A binder for this site on cytidyltransferase had to meet two kinds of chemistry at once: aromatic and aliphatic side chains that favor burial, and polar groups that need hydrogen-bond or charge partners once water is displaced.

Target sequence: MSGRIVVISGYFNPIHSGHLDYIDAASDLGDFLVVIINNDDQVKIKGSTPFMSEDERQRVVSSIKGVHYTYVSTDEDESVSNSLLNIYYLFRDNYDFIDMTFANGGDRKEGGIPEEEVCNRFGIKMAYNVGGEKTQSSSNLIKEAQDNGAI

Starting minibinder, 67 residues: EDIFGEIIKRIVLFNRNGRSEAEREVTLNSLRNFLASDKPLSPELREQVEAVVRGEADLEEFIASLE

Predicted structure:
């Protein structure tokens, strides 16, 4: 029996229920779920500020039911291509075959995803529309808190 | 054949470089989530992981035993 590894990524800045829906949907695609946490520098490149440090975001996500491994991104751009490859090699050494899928939420479309090259090159499957339509966002939550004077 | 046991070992050994309280808790969370899954583990490995998660065995000694 081979294990099916599913990998997703996200900023989780801050985490919200839409992230839980995404995680639940991704976990159903395989046997093990790995979550890449975009690092603090990537939050800044995206034009935001880390609401919680990458270490805190990792600890929170690692506690979520169904999440088997968390990896703080080692990428320096807006992609997680290098992190995904590092995860691929983490599991490859003892097996001639790795059944790995990189799953993408509904806001990412085929043909516009920077990780496509590494996935195609190394035989990592890709999934799209995982978790359905986005119903919440971290930027909206931050804006609402600012508008209400909570921050 | 015990692919799930091998995945646990690799994840735990890879995380062993984390020495902070937060990094230790991340590894424990991974182990808790493996136990909660319906994936098969050998009885010996399951017992070892359960003992670590319950605080009855030392996490660093468990990691060392996997090497």
């Amino acid at each position: 029996m081979s294990g099916r590894i599913v990998v997703i990524s996200g900023y989780f800045n801050p985490i919200h229920s839409g992230h839980l829906d995404y995680i639940d949907a991704a976990s159903d695609l395989g046997d093990f779920l790995v979550v890449i946490i975009n690092n603090d520098d990537q939050v800044k490149i995206k034009g935001s500020t880390p609401f919680m440090s990458e270490d805190e975001r990792q600890r929170v996500v690692s506690s979520i039911k169904g999440v088997h491994y968390t990896y703080v991104s080692t990428d320096e751009d807006e992609s997680v291509s290098n992190s995904l490859l590092n995860i691929y090699y983490l599991f490859r050494d003892n097996y001639d075959f790795i059944d790995m899928t990189f799953a993408n939420g509904g806001d990412r479309k085929e043909g516009g995803i920077p990780e496509e090259e590494v996935c195609n090159r190394f035989g990592i499957k890709m999934a799209y529309n995982v978790g359905g339509e986005k119903t919440q966002s971290s930027s909206n939550l931050i804006k609402e808190a600012q508008d209400n004077g909570a921050i | 054949e015990d692919i799930f046991g091998e995945i646990i070992k690799r994840i735990v050994l890879f995380n062993r470089n984390g020495r902070s309280e937060a990094e230790r808790e991340v590894t424990l969370n991974s182990l808790r989530n493996f136990l909660a899954s319906d994936k098969p583990l050998s009885p010996e490995l399951r017992e070892q992981v359960e003992a670590v998660v319950r605080g009855e065995a030392d996490l660093e000694e468990f990691i060392a035993s996997l090497e």

The binder's first helix lay across the target's Phe32, Tyr69 and Phe91, while its second followed the target from Gln58 to His68. All structures and binding outcomes here were predicted by computer, and none was measured. Each mutant carried edits to the binder and was compared with the baseline, the best design up to that point.

## Mutant 1

N15P with N29R was expected to reduce affinity greatly. In the baseline, binder Asn15 grazed target Tyr69, and binder Asn29 hydrogen-bonded to target Ser62. The mutant could not be placed reliably. Proline may have disrupted the first helix, or arginine may have fitted poorly near target Arg59.

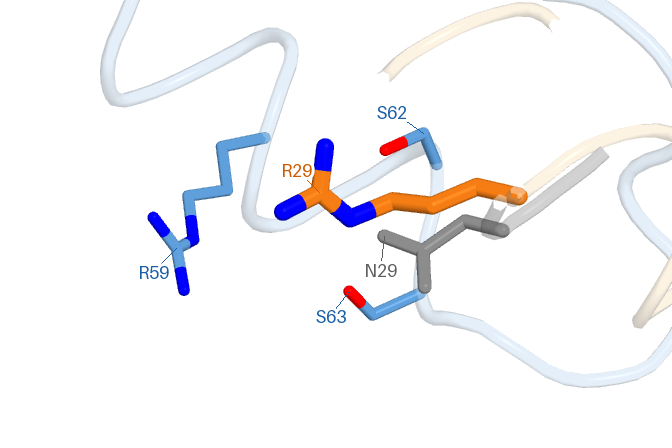
N29R beside target Arg59, Ser62 and Ser63, with the old side chain gray, the new one orange and target residues blue. Each close-up shows one of several predicted models, with close polar atoms joined by dashes; the text goes by what most predictions agree on, which may be fewer bonds.

## Mutant 2

F4S and A64R were expected to enhance affinity, and both entered the baseline. In the first helix, Ser4 kept phenylalanine's contact with target Phe32 but gave up Met1 and Asp31. Binder Ile3 and Lys39 now also reached Phe32, perhaps because serine left room. Position 64, in the fourth helix, made no lasting contact before or after.

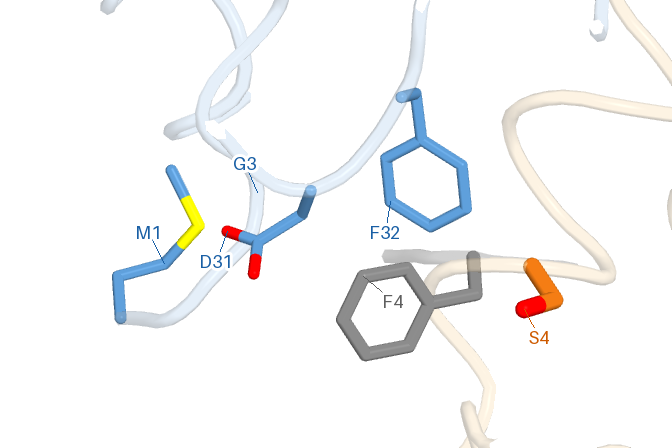
F4S beside target Met1, Asp31 and Phe32.

## Mutant 3

A large reduction in affinity was predicted for E6S with E25K. Binder Ser6 rested against target Tyr95, which glutamate had only brushed. In the second helix, Lys25 replaced a salt bridge to target Arg59 with two neighboring positive charges, a plausible source of the loss.

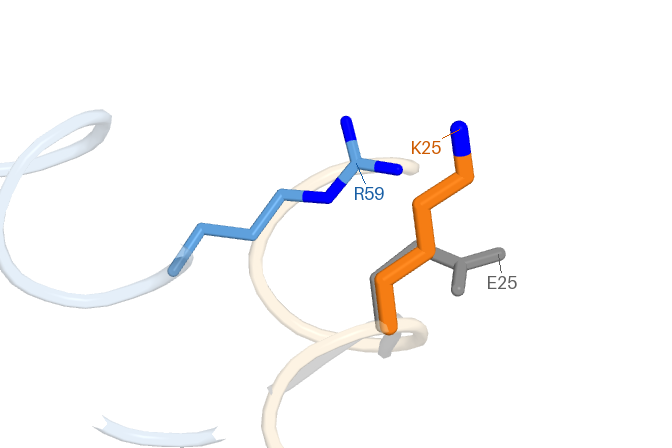
E25K beside target Arg59.

## Mutant 4

Together, V26H and N29D were expected to reduce affinity sharply. Binder His26 hydrogen-bonded to target Gln58 but lacked valine's contacts with Arg59 and Ser62. Binder Asp29 traded the hydrogen bond to Ser62 for a salt bridge with Arg59, and binder Asn33 lost its bond to the backbone of target Ile64. The new polar pairings apparently could not replace the original fit.

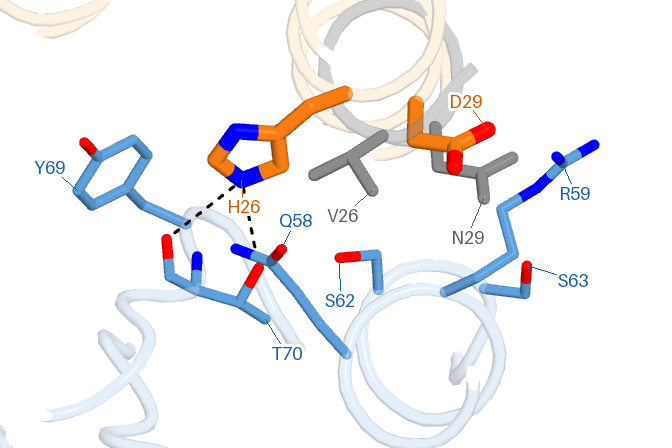
V26H and N29D near target Gln58, Arg59 and Ser62.

## Mutant 5

E25Q with K39L reduced the expected affinity. Both positions stayed in contact, and Leu39, in a binder loop, reached target His68. However, the salt bridges from binder Glu25 to target Arg59 and from binder Lys39 to target Asp31 vanished, suggesting that at least one mattered.

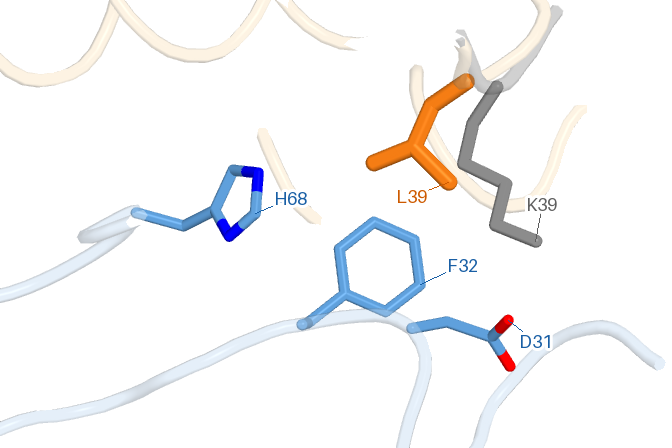
K39L among target Asp31, Phe32 and His68.

## Mutant 6

I3F with E25Q was expected to leave affinity about the same. Early in the first helix, Phe3 retained target Phe32 and exchanged Ser2 for Gly3 and Ile5. Binder Gln25 again lacked the salt bridge to target Arg59, so either that loss cost little or the larger ring offset it.

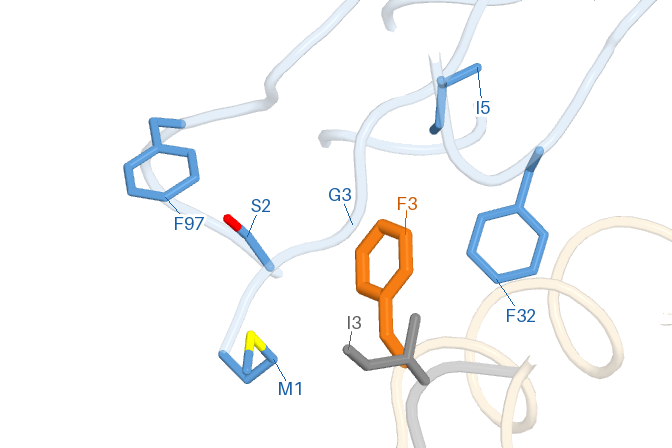
I3F near target Gly3, Ile5 and Phe32.

## Mutant 7

Enhanced affinity was predicted for I7L with R19S, and both were carried forward. In the first helix, Leu7 added target Ile5 to isoleucine's contacts with Phe32 and Phe91, while binder Arg10 gained a hydrogen bond to the Phe91 backbone. Binder loop position 19 had no persistent contact either way. Leucine's branching may have suited this hydrophobic patch better.

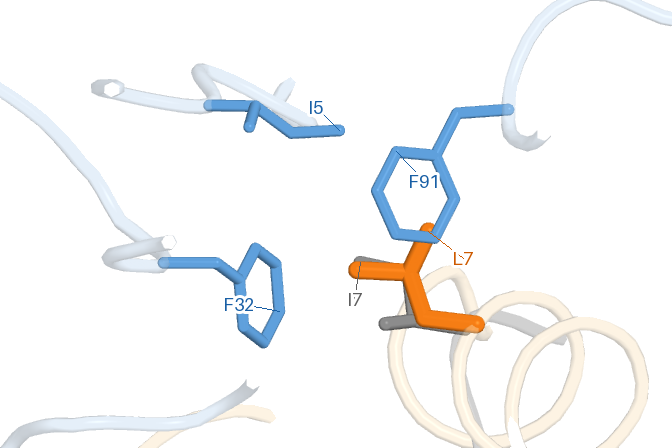
I7L among target Ile5, Phe32 and Phe91.

## Mutant 8

V26W and F34I were expected to reduce affinity severely. In the second helix, Val26 had rested against target Gln58 and Arg59, and Phe34 against target Phe32 and His68. No dependable binding arrangement emerged, leaving crowding by tryptophan and loss of the phenyl ring as possible causes.

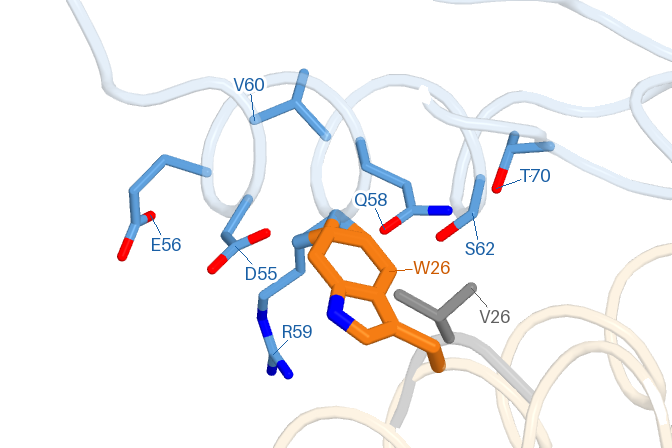
V26W near target Gln58, Arg59 and Ser62.

## Mutant 9

Combining I3A with the reversion L7I reduced predicted affinity. Binder Ala3 kept target Phe32 but lost Gly3, whereas binder Ile7 touched the same residues as leucine. Less buried surface at position 3, or a subtler mismatch in shape at 7, could have been responsible.

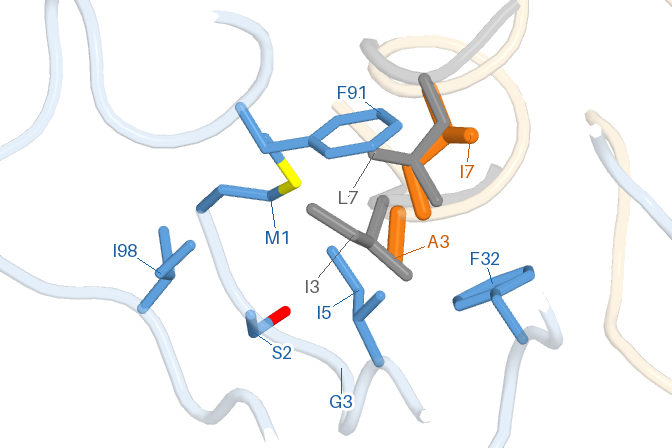
L7I and I3A near target Gly3, Ile5, Phe32 and Phe91.

## Mutant 10

Little change in affinity was expected from R10N with K39R, and neither was kept. Binder Asn10 replaced arginine's salt bridge to target Asp93 and bond to the Phe91 backbone with hydrogen bonds to target Asn94 and the Leu90 backbone. Binder Arg39 preserved the salt bridge with target Asp31. Both positions seemed to accept alternative polar partners.

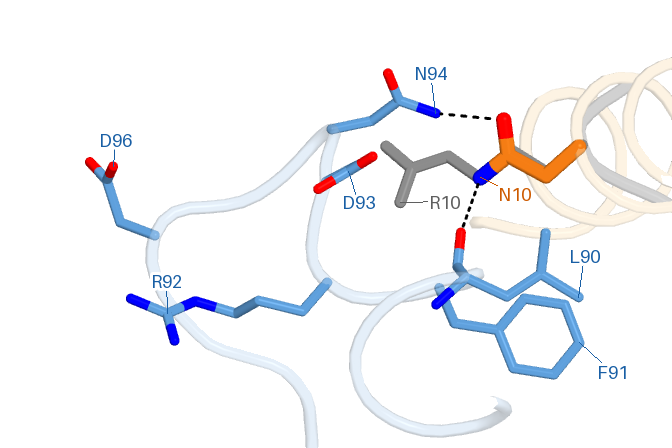
R10N beside target Leu90, Phe91, Asp93 and Asn94.

## Mutant 11

F34I with K39E was expected to reduce affinity by a wide margin. Binder Ile34 held target His68 but lost Phe32, and binder Glu39 put a negative charge beside target Asp31, formerly lysine's partner. Binder Arg10 and Ile11 also left target Phe91. Repulsion and poorer packing may both have contributed.

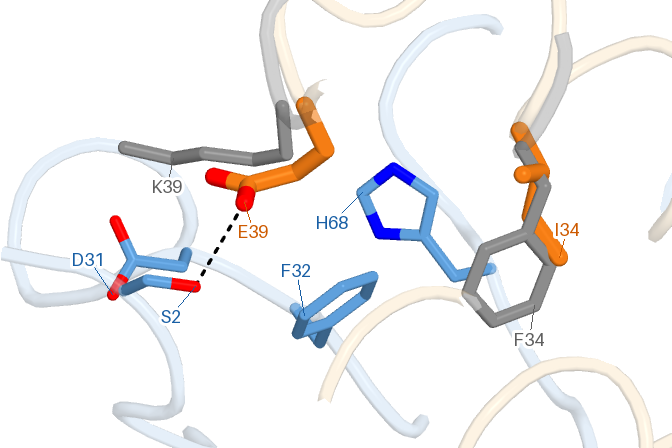
K39E and F34I near target Asp31, Phe32 and His68.

## Mutant 12

For I3F with N29R, predicted affinity fell steeply. Binder Phe3 added contacts with target Ile5 and Tyr95. Binder Arg29 hydrogen-bonded to target Ser63 instead of Ser62 and brought positive charge near Arg59, which lost contact with binder Glu25 and Val26. Since I3F had been tolerated in mutant 6, arginine was the likelier cause.

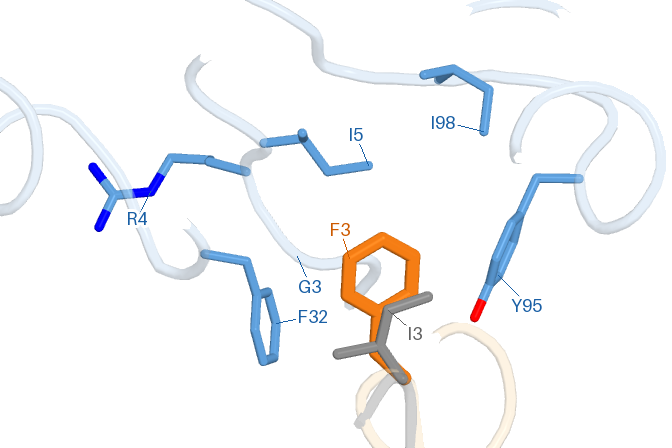
I3F among target Gly3, Ile5, Phe32 and Tyr95.

## Mutant 13

V26G and S30A were expected to reduce affinity greatly. Glycine removed valine's contacts with target Gln58 and Arg59, and alanine lacked the hydroxyl that had bonded to the backbone of target His68. Glycine's flexibility may also have loosened the second helix.

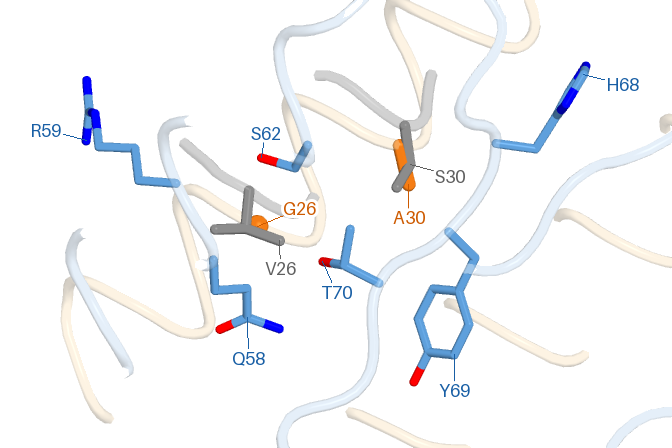
V26G and S30A near target Gln58, Arg59 and His68.

## Mutant 14

With F14I and S30L, affinity was predicted to be much reduced. Binder Ile14 kept target Leu90 but lost Tyr71. Binder Leu30 gave up serine's bond to target His68, instead touching Tyr71 and bonding through its own backbone to Tyr69. The binder sat differently, possibly because leucine was too bulky for serine's place.

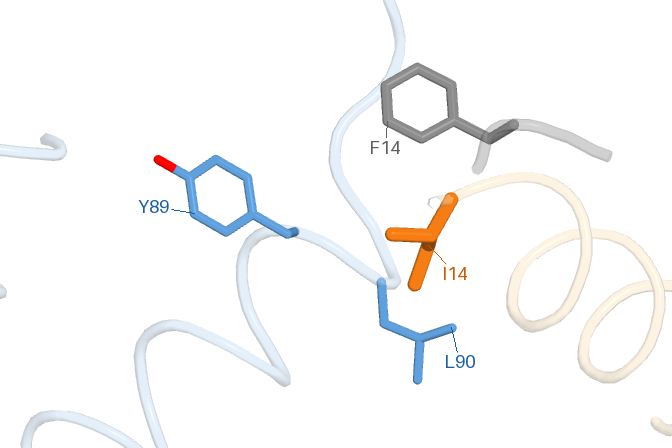
F14I near target Tyr89 and Leu90, with the old binder laid onto the new pose.

## Mutant 15

E6Y and F14R were expected to enhance affinity, and the pair joined the baseline. Where binder Glu6 had lacked a stable contact, tyrosine lay against target Phe91, Asn94 and Tyr95 and hydrogen-bonded to the Leu90 backbone. Binder Arg14 left target Tyr71 and Leu90 for Tyr69 and a bond to the Thr70 backbone. These first-helix gains apparently outweighed the lost bond from binder Arg10 to Phe91, though neither edit was tested alone.

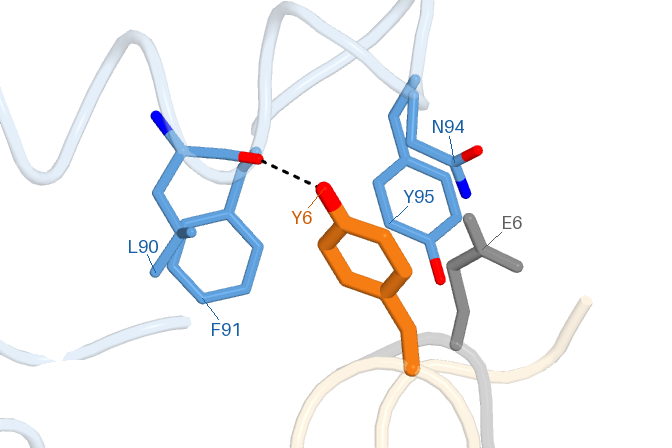
E6Y among target Leu90, Phe91, Asn94 and Tyr95.

## Mutant 16

E25Q with V26A was expected to reduce affinity drastically. Both original residues had touched target Arg59, with valine also reaching Gln58, but the mutant's placement was uncertain. The tolerance of E25Q in mutant 6 pointed tentatively to the loss of valine's bulk.

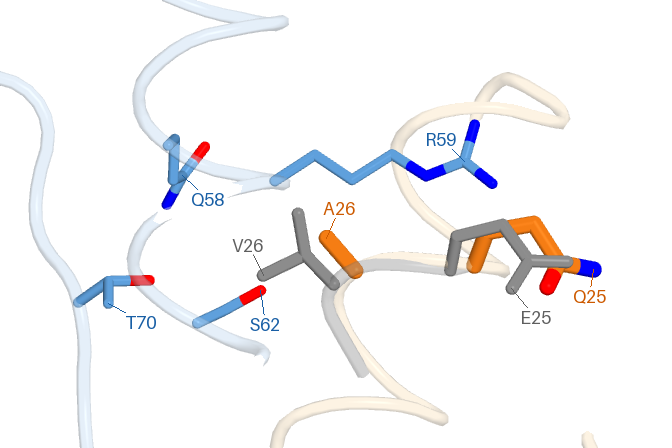
V26A and E25Q near target Gln58 and Arg59, with the mutant laid onto the baseline's pose.

## Mutant 17

Reduced affinity was expected from R10K with N29Q. Binder Lys10 kept target Leu90 and added Phe91. Binder Gln29 still touched target Ser62 and Ser63 but lost asparagine's hydrogen bonds to Ser62 and the Arg59 backbone, perhaps because the extra methylene displaced its amide.

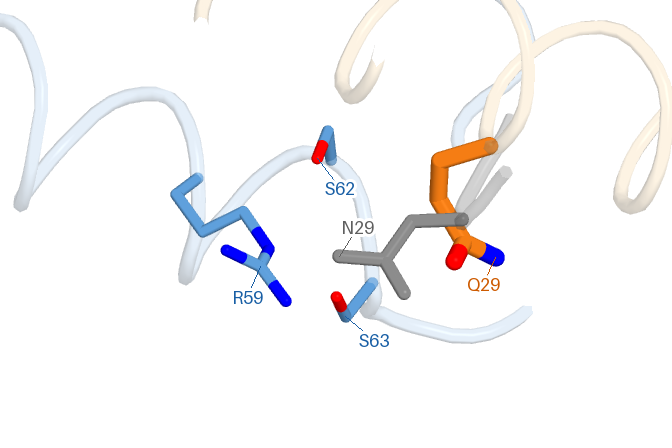
N29Q beside target Arg59, Ser62 and Ser63.

## Mutant 18

I3L and S4W left predicted affinity essentially unchanged and were not retained. Binder Leu3 exchanged target Ile5 and Phe32 for Ile98, while binder Trp4 met target Met1 and Asp31 in place of Phe32. Contacts seemed to be redistributed without net benefit.

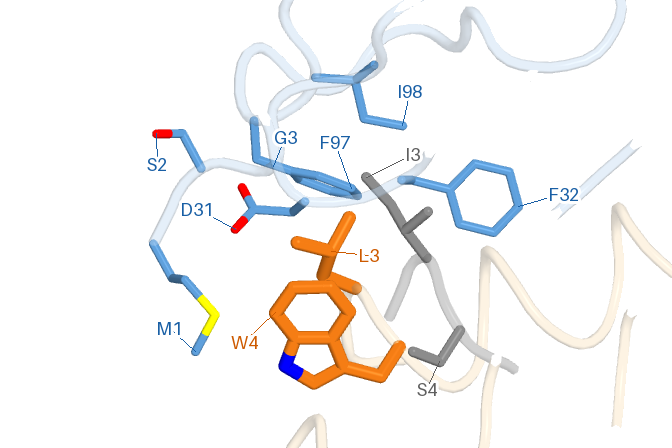
I3L and S4W near target Met1, Asp31, Phe32 and Ile98.

## The final design and the target's preferences

The best design carried F4S, E6Y, I7L, F14R, R19S and A64R, which together were expected to enhance affinity greatly over the start. Its interface was modelled with confidence.

Final sequence: EDISGYLIKRIVLRNRNGSSEAEREVTLNSLRNFLASDKPLSPELREQVEAVVRGEADLEEFIRSLE

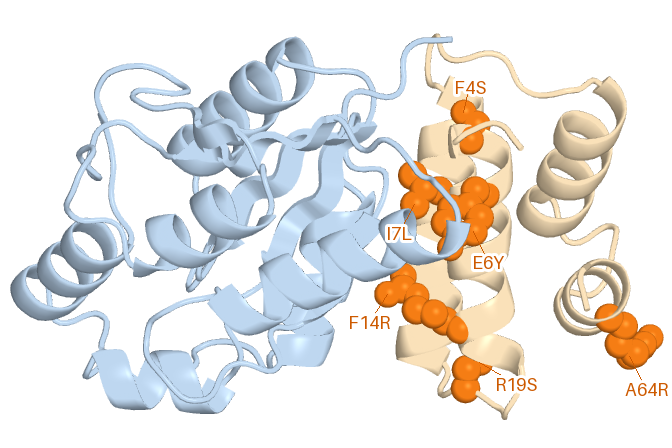
The final complex, with the target pale blue, the binder pale orange and side chains that differ from the start as orange spheres.

On the binder's first helix, the predictions favored a sizable hydrophobic residue at 3 and leucine at 7, covering the patch formed by target Ile5, Phe32 and Phe91. They also favored Tyr6 with Arg14, each combining packing with a hydrogen bond to the target's backbone. Positions 4 and 10 appeared more permissive.

On the second helix, they favored compact Val26 against target Gln58 and Arg59, the short amide of Asn29 at target Ser62, small polar Ser30, and aromatic Phe34 against target Phe32 and His68. Binder Asn33 bonded to the target's backbone but was never varied. Binder loop position 39 did best with a positive charge facing target Asp31.

Because edits came in pairs, these assignments remained inferences. The predictions weighed against positive charge at 25 or 29 near target Arg59, negative charge at 39, proline within the first helix, and either enlarging or shrinking the side chains at 26 and 30.